The target was a resolvase/invertase-type recombinase catalytic domain-containing protein from Erysipelotrichales.

Target sequence: MKNSLKVWIHCRVSNEHERYLLNYQKKKLLHLVNHSNLRVIGISSEVSKGTNPHSREISTMKTYAKRKEIDAILVYDPTRILVYDDMFAEFKMYCEMNDVVVISLQEIETSFQSFMLSK

Starting nanobody sequence: EVQLAESGGGLVEPGGSLRLSCAASGRALFFIALGWGRQAPGKQRELVATINVFGRTEYVDSVKGRFTISRDNAKNTVYLQMNSLKPEDTAVYYCNALAARSSRPFTESWGQGTQVTVSS

Folding the sequences together gives this model.
């Protein structure tokens, strides 16, 4: 059996009215993990506007990345990390500099559709 | 790198059955899709069956009801059960994978192929 890759799951919604969607995001991401050879190191959830690149949750993920405690961060879509493209790009670059890939369920679904159409 | 190793091909009579296996190995985060393609002599390679990371399957019309794809996620292995084989199923069958890797776009890989021959 080859070594399991270590992953962090992150979920975010913009307001309390959407809190029930945190569980939805978590369930979808855990489903992916259950069908893959991955080991969940941690799961974070927040209700926030997604505009603070220094939030506790963002800082925690960066710390795990720097310490090489994880191989990937899984999210429902990129805006679950940070809503502004430039902020997300900076976060993604930080993770990649530490050999951590940031992958969204959105990318997986889009790539499967493209894979099917190209055949 | 992702390596795909096919097995299970052979010679079979029309109406017979074969089960193909493909073991996926190497460094990848996970396999978004696994599948089978085939290439008959003088023809283009065609996708035959796929199964995605969620377990959803797709088949080309010519094999629906006869072929079944399945996967064992613990072993990173995909199977193709081929029943009611016809001479037109004769081809080299290739394992196919779409894999997530580090920070790069998802990577497509193909195996070396296994020959399936259906003849009287």
């Amino acid at each position: 059996m080859k070594n399991s890759l270590k992953v962090w799951i992150h979920c975010r919604v913009s307001n309390e009215h959407e809190r029930y969607l945190l569980n939805y995001q978590k369930k979808k991401l855990l489903h992916l993990v259950n069908h893959s050879n991955l080991r969940v190191i941690g799961i974070s959830s927040e209700v926030s506007k997604g505009t603070n690149p220094h939030s506790r949750e963002i800082s925690t993920m960066k710390t795990y990345a720097k310490r090489k405690e994880i191989d990937a961060i899984l999210v429902y879509d990129p805006t679950r990390i940070l809503v502004y493209d430039d902020m997300f790009a900076e976060f993604k670059m930080y993770c990649e500099m530490n050999d951590v890939v940031v992958i969204s369920l959105q990318e997986i679904e889009t790539s499967f559709q493209s894979f099917m159409l190209s055949k | 790198e992702v390596q795909l190793a096919e097995s299970g091909g052979g010679l079979v009579e029309p109406g017979g059955s074969l089960r193909l296996s493909c073991a996926a190995s190497g460094r990848a985060l996970f396999f978004i899709a696994l599948g089978w393609g085939r290439q008959a002599p003088g023809k283009q390679r065609e996708l035959v069956a796929t199964i995605n990371v969620f377990g959803r399957t797709e088949y080309v019309d010519s094999v629906k009801g006869r072929f079944t794809i399945s996967r064992d996620n613990a072993k990173n292995t995909v199977y193709l059960q081929m029943n009611s084989l016809k001479p037109e199923d004769t081809a080299v069958y290739y394992c196919n994978a779409l894999a997530a890797r580090s920070s790069r776009p998802f990577t497509e890989s193909w195996g070396q192929g296994t020959q399936v021959t259906v003849s009287s």

All structures and binding outcomes here were predicted by computation, not measured.

## Mutant 1: Ala28→Ile

The first swap enlarged Ala28 in the binder's CDR1, which only grazed target Leu5. Judged against the starting design, the mutant's predicted hold was firmer, and it became the current lead.

Ile28 still only grazed Leu5, so its own contacts did not explain the gain. Elsewhere, binder Asn96 gained a hydrogen bond to target Lys119, and binder Phe106 took over from Leu29 in contacting target Ile103.

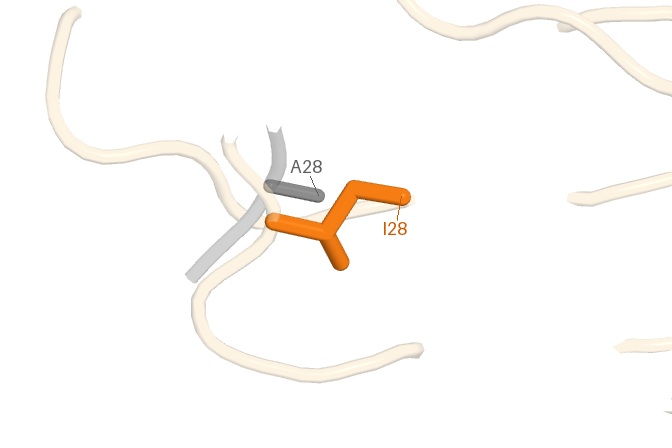
Ala28→Ile, with the old side chain gray and the new one orange; target residues, blue in close-ups, were too distant to draw here. Here and below, any dashes link polar atoms that lie close in one sampled model; some don't hold up in repeat predictions, and the text doesn't count them.

## Mutant 2: Ala100→Leu

Ala100 in CDR3 lay just within reach of target Ile103. Modelled in complex with the target, the leucine mutant appeared to be a weaker binder and was dropped.

Leu100 settled against Ile103, while binder Phe30 left that residue for target Ser36 and Leu38. The added bulk may have displaced an existing contact.

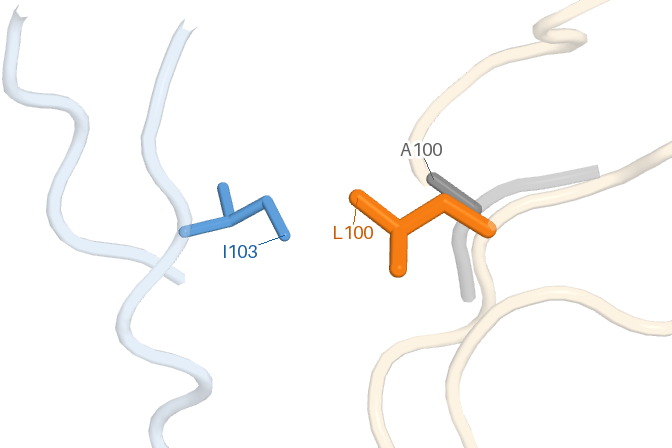
Ala100→Leu beside target Ile103.

## Mutant 3: Ile28→Gly/Leu29→Phe/Phe106→Tyr

In CDR1, Ile28 grazed target Leu5, and Leu29 rested on target Leu5, Leu38 and Ala72. Phe106 in CDR3 met target Ile103, Glu107 and Ser111. This mutant was predicted to bind less tightly than the current lead.

The pose shifted, leaving Gly28 and Phe29 with only glancing contacts and Tyr106 with only target Ser111. A more flexible backbone beside a bulkier side chain may have unseated CDR1.

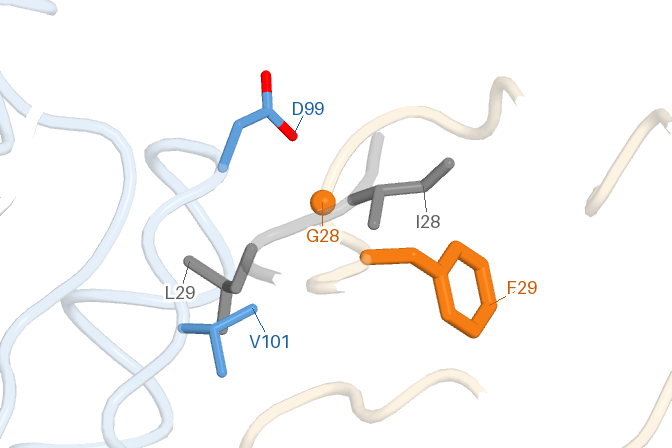
Ile28→Gly/Leu29→Phe near target Asp99 and Val101, with the old binder laid onto the new pose.

## Mutant 4: Asn52→Gln/Arg104→Lys/Glu108→Arg

Asn52 in CDR2 touched target Phe112. In CDR3, Arg104 lay against target Val101 and formed a salt bridge with Glu107, near the target's like-charged Lys92. Binder Glu108 touched target Phe115 and paired with Lys119. Introducing these swaps left predicted binding about the same, and the lead stood.

In a shifted pose, Gln52 hydrogen-bonded to target Glu109 and Arg108 to target Ser118, but both salt bridges vanished. The gains and losses may have cancelled.

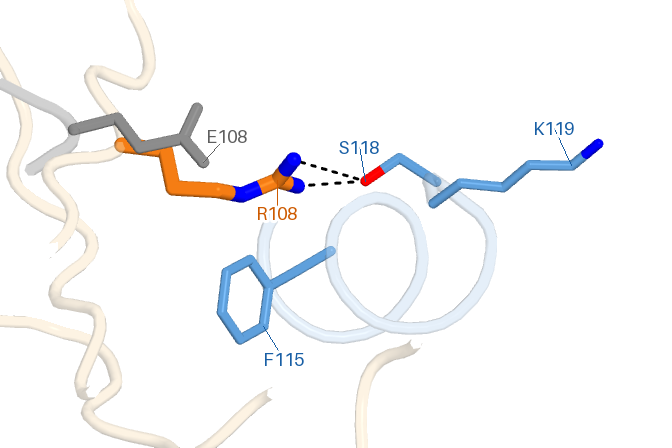
Glu108→Arg with target Phe115, Ser118 and Lys119, the old binder laid onto the new pose.

## Mutant 5: Phe30→Ile

Phe30 in CDR1 sat against the target's hydrophobic Leu32, Ile103 and Ile108. Compared with the current lead, the isoleucine mutant had a looser computed hold.

Ile30 kept target Leu32 and reached Leu38, but lost Ile103 and Ile108. In this background, the smaller side chain probably covered the patch less well than the ring had.

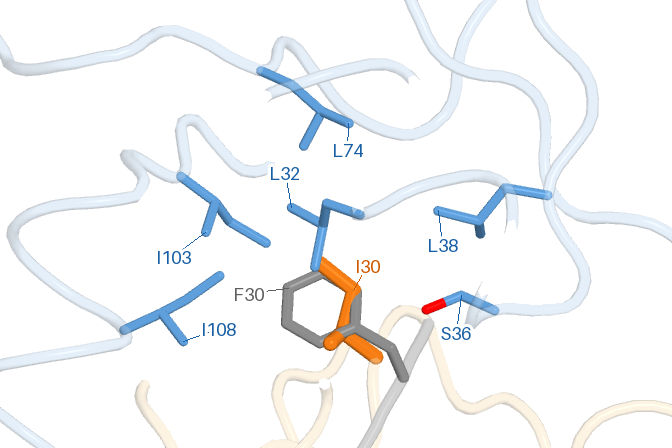
Phe30→Ile among target residues including Leu32, Leu38, Ile103 and Ile108.

## Mutant 6: Ile32→Asp/Ser102→Asn/Phe106→Met

Binder Ile32 lay against target Ile108 and Phe112. In CDR3, Ser102 skimmed target Asp71, Asp99 and Val101, while Phe106 met target Ile103, Glu107 and Ser111. In the modelled complex, this mutant seemed a far weaker binder.

The pose moved. Asp32 hydrogen-bonded to target Ser111 and Asn102 to target Lys92, while Met106 merely brushed target Phe115. Putting a charge against a hydrophobic surface was a plausible cost, although that swap was not tested alone.

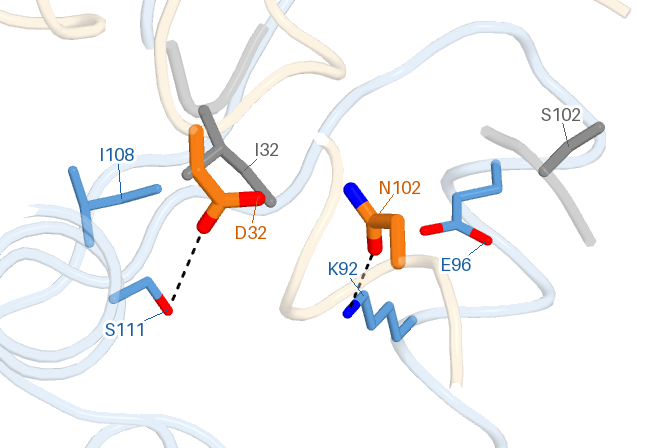
Ile32→Asp/Ser102→Asn with target Lys92, Glu96, Ile108 and Ser111, the old binder laid onto the new pose.

## Mutant 7: Phe30→Trp/Val53→Leu/Arg101→Asp

Binder Phe30 contacted target Leu32, Ile103 and Ile108. Val53 in CDR2 shared that Leu32, and Arg101 in CDR3 grazed target Val101. The mutant was predicted to bind far less tightly than the current lead.

It could not be placed reliably on the target, so no contacts explained the loss. Enlarging two side chains that faced the same leucine may have crowded the site.

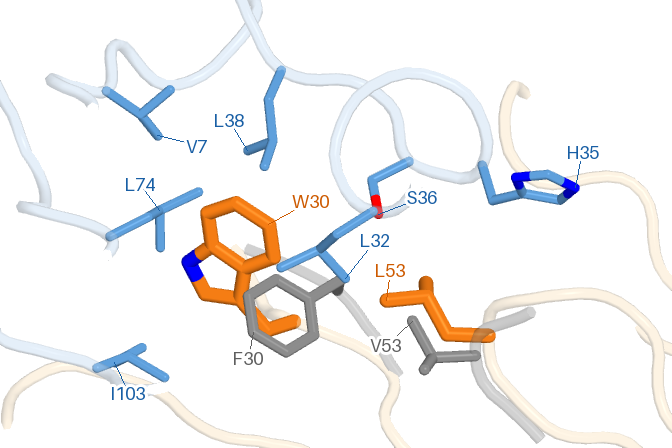
Phe30→Trp/Val53→Leu laid onto the earlier pose, near target Leu32, His35, Leu38 and Ile103.

## Mutant 8: Phe30→Ile/Ser102→Ala/Phe106→Ile

Both binder phenylalanines touched target Ile103, with Phe30 also on target Leu32 and Ile108, and Phe106 on target Glu107 and Ser111. Binder Ser102 made only light contacts around target Val101. Introducing the three swaps raised predicted binding, and all were carried forward.

Ile30 kept target Leu32, Ile106 kept target Glu107 and Ser111, and Ala102 brushed target Val101. No new contact accounted for the gain. Since Phe30→Ile alone had been unfavorable, the benefit presumably came from one or both CDR3 swaps, or from their combination with it.

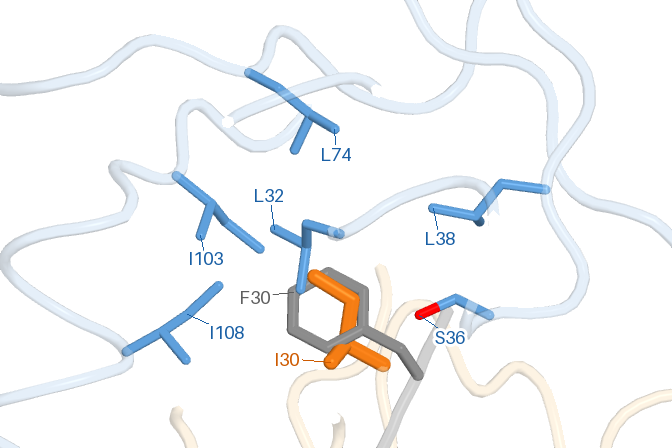
Phe30→Ile with nearby target residues including Leu32, Ile103 and Ile108.

## Mutant 9: Arg27→Tyr/Ala100→Asn

Arg27 in CDR1 formed a salt bridge with target Asp71, and binder Ala100 grazed target Ile103. Judged against the new lead, this mutant's predicted hold was far looser.

The binder adopted a different pose, with no stable partner for Tyr27 and hydrogen bonds from Asn100 to target Lys92 and Glu107. Those bonds apparently could not make up for losing the salt bridge and the earlier fit.

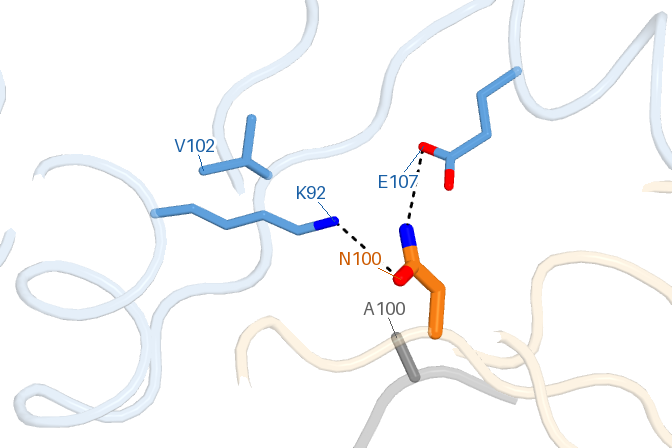
Ala100→Asn with target Lys92, Val102 and Glu107, the old binder laid onto the new pose.

## Mutant 10: Ile28→Val/Leu29→Ile/Leu98→Ile

Binder Ile28 skimmed target Leu5, while its neighbor Leu29 nestled among target Leu5, Leu38, Ala72 and Val101. Leu98 in CDR3 met target Ser111 and Phe115. Modelled with the target, the mutant looked a much weaker binder.

Ile29 traded target Leu38 for Asp71 and Ile103, and Ile98 lost target Ser111. Binder Ile32 and Ala33 also lost target Phe112 and Phe115, respectively. Isoleucine branches closer to the backbone than leucine does, so even these conservative swaps may have disturbed the fit.

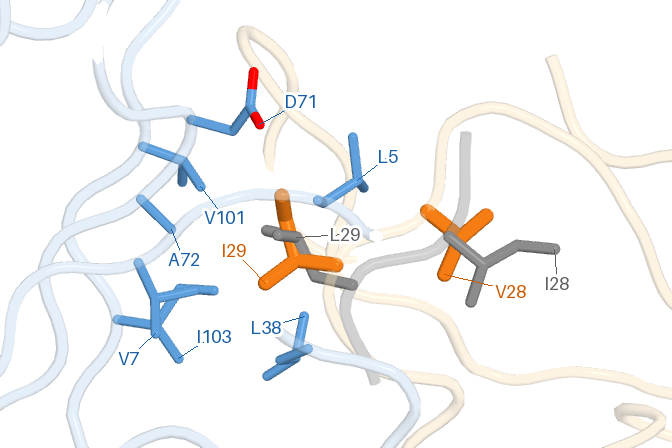
Ile28→Val/Leu29→Ile near target Leu5, Leu38, Asp71, Ala72, Val101 and Ile103.

## Mutant 11: Leu29→Phe

This swap changed only binder Leu29, on the patch formed by target Leu5, Leu38, Ala72 and Val101. The mutant was computed to bind far less tightly than the current lead.

Phe29 retained all those partners and added target Ile103, so lost contacts were not the explanation. The rigid ring may have suited the shape of the patch poorly.

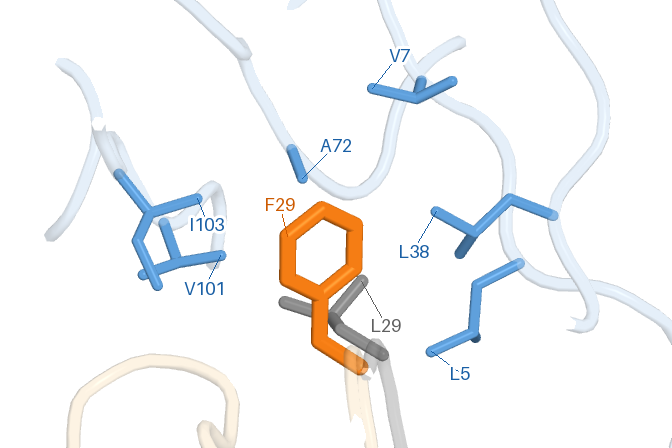
Leu29→Phe among target Leu5, Val7, Leu38, Ala72, Val101 and Ile103.

## Mutant 12: Ile32→Ser

Ile32 in CDR1 leaned on the target's helical residues Ile108 and Phe112. Introducing serine sharply lowered predicted binding.

No dependable pose emerged. Small, polar serine probably could not cover this hydrophobic surface, a reading consistent with the earlier mutant carrying aspartate here.

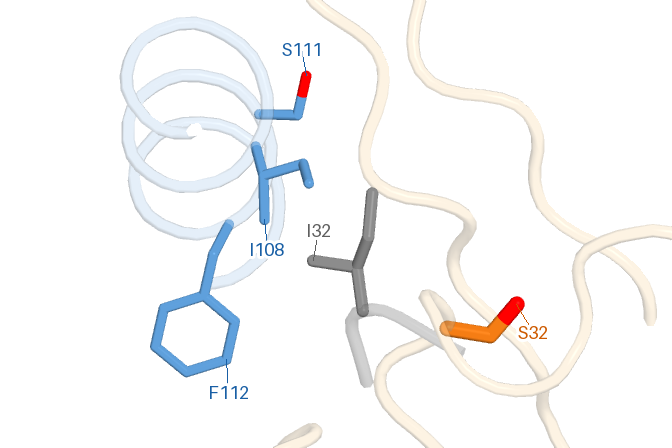
Ile32→Ser laid onto the earlier pose, beside target Ile108, Ser111 and Phe112.

## Mutant 13: Leu29→Phe/Glu108→Val

Binder Leu29 occupied the patch around target Leu5 and Ala72, while binder Glu108 touched target Phe115 and paired with Lys119. Against the current lead, the mutant's modelled hold was far looser.

The pose shifted, and Phe29 lacked leucine's contacts with target Leu38 and Val101. Val108 kept target Phe115 but could form no salt bridge. Because Leu29→Phe was already very costly alone, the bridge's contribution remained unclear.

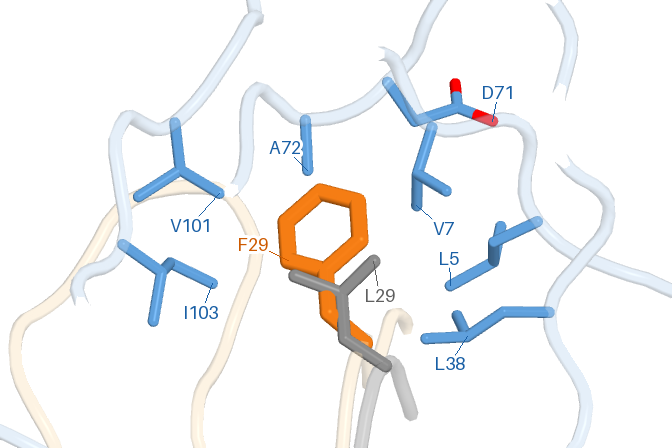
Leu29→Phe with target residues including Leu5, Leu38, Ala72 and Ile103.

## Mutant 14: Leu29→Gly/Phe54→Glu

Binder Leu29 contacted target Leu5, Leu38, Ala72 and Val101, and Phe54 in CDR2 lay along target His31, Leu32 and His35. In the modelled complex, the mutant seemed about equal as a binder, and the lead was retained.

Gly29 only brushed target Leu5 and Asn37, while Glu54 kept target His31 and Leu32. Binder Arg27 gained a salt bridge to target Asp99, and framework Asn73 hydrogen-bonded to the backbone of target Ser36. These polar contacts may have offset the lost packing.

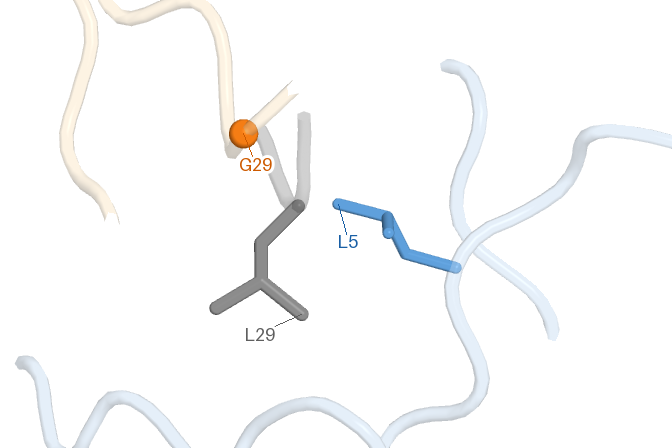
Leu29→Gly near target Leu5, with the old binder laid onto the new pose.

## Mutant 15: Val53→Tyr/Arg101→Ser

Binder Val53 touched only target Leu32, and binder Arg101 grazed target Val101. This mutant was predicted to bind far more tightly than the current lead and replaced it.

Tyr53 kept target Leu32 and reached across to Leu105, Ile108, Glu109 and Phe112. Binder Ile30 gained target Ile108, binder Phe54 made a backbone hydrogen bond to target His35, and Ser101 stayed peripheral. A broad ring linking two helical surfaces was the likeliest explanation, though neither swap was tested alone.

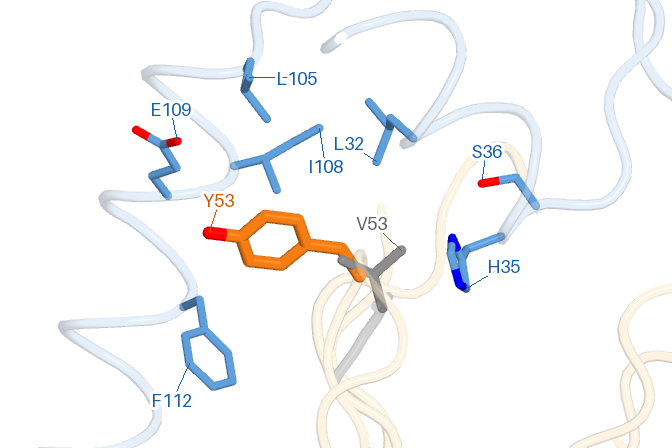
Val53→Tyr among target Leu32, His35, Ser36, Leu105, Ile108, Glu109 and Phe112.

## Mutant 16: Ala100→Asn

Binder Ala100 still made only light contact with target Ile103. Introducing asparagine alone greatly lowered predicted binding, so the lead was kept.

Asn100 likewise just grazed Ile103, but the pose shifted: binder Tyr53 lost target Phe112, and binder Phe54 lost target Leu32. Together with the leucine result, this suggested little tolerance for a larger side chain here, whether polar or hydrophobic.

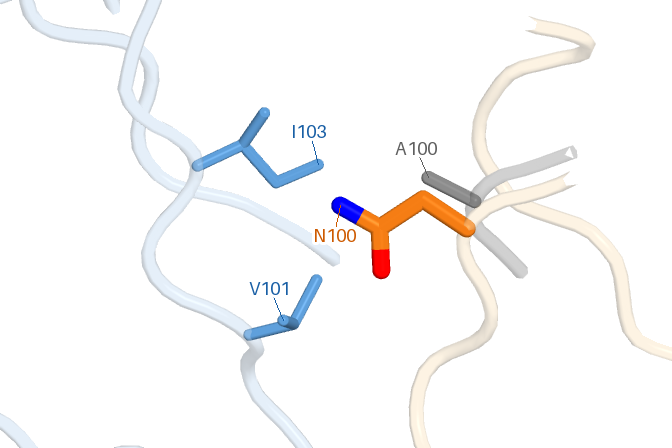
Ala100→Asn beside target Val101 and Ile103.

## What the predictions favored

The best design was mutant 15, carrying Ala28→Ile/Phe30→Ile/Val53→Tyr/Arg101→Ser/Ser102→Ala/Phe106→Ile. It was predicted to bind far more strongly than the starting nanobody.

Final sequence: EVQLAESGGGLVEPGGSLRLSCAASGRILIFIALGWGRQAPGKQRELVATINYFGRTEYVDSVKGRFTISRDNAKNTVYLQMNSLKPEDTAVYYCNALAASASRPITESWGQGTQVTVSS

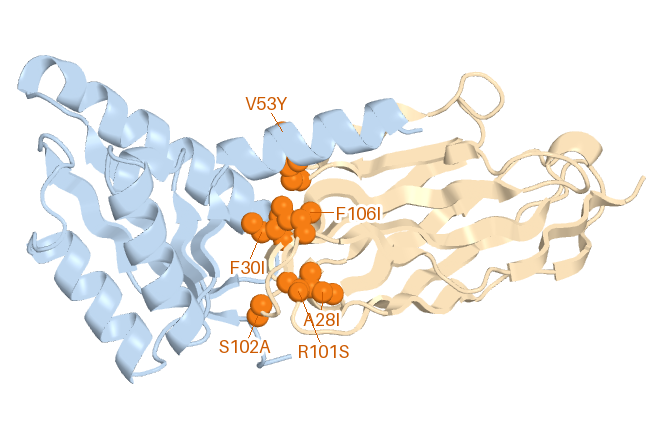
The whole final complex, with the target pale blue, the binder pale orange and side chains that differ from the start as orange spheres.

The predictions favored hydrophobic coverage of the target's helical Leu32, Ile108, Phe112 and Phe115. On the binder, that meant aliphatic side chains at 30, 32 and 98, and tyrosine at 53. Binder Phe54 extended the coverage, though glutamate was tolerated there in one combination. Isoleucine at binder position 28 helped alone, whereas Ile106 and the small residues at 101 and 102 were favored only as parts of combined swaps.

Polar contacts complemented this packing: binder Arg27 paired with target Asp71, and binder Asn96 and Glu108 engaged target Lys119. Their individual worth was never isolated.

The clearest things to avoid in the binder were phenylalanine at 29, a small polar residue at 32, and enlarging Ala100. Extra contacts did not guarantee better predicted binding, and the favored swaps were all ones that left the overall pose in place.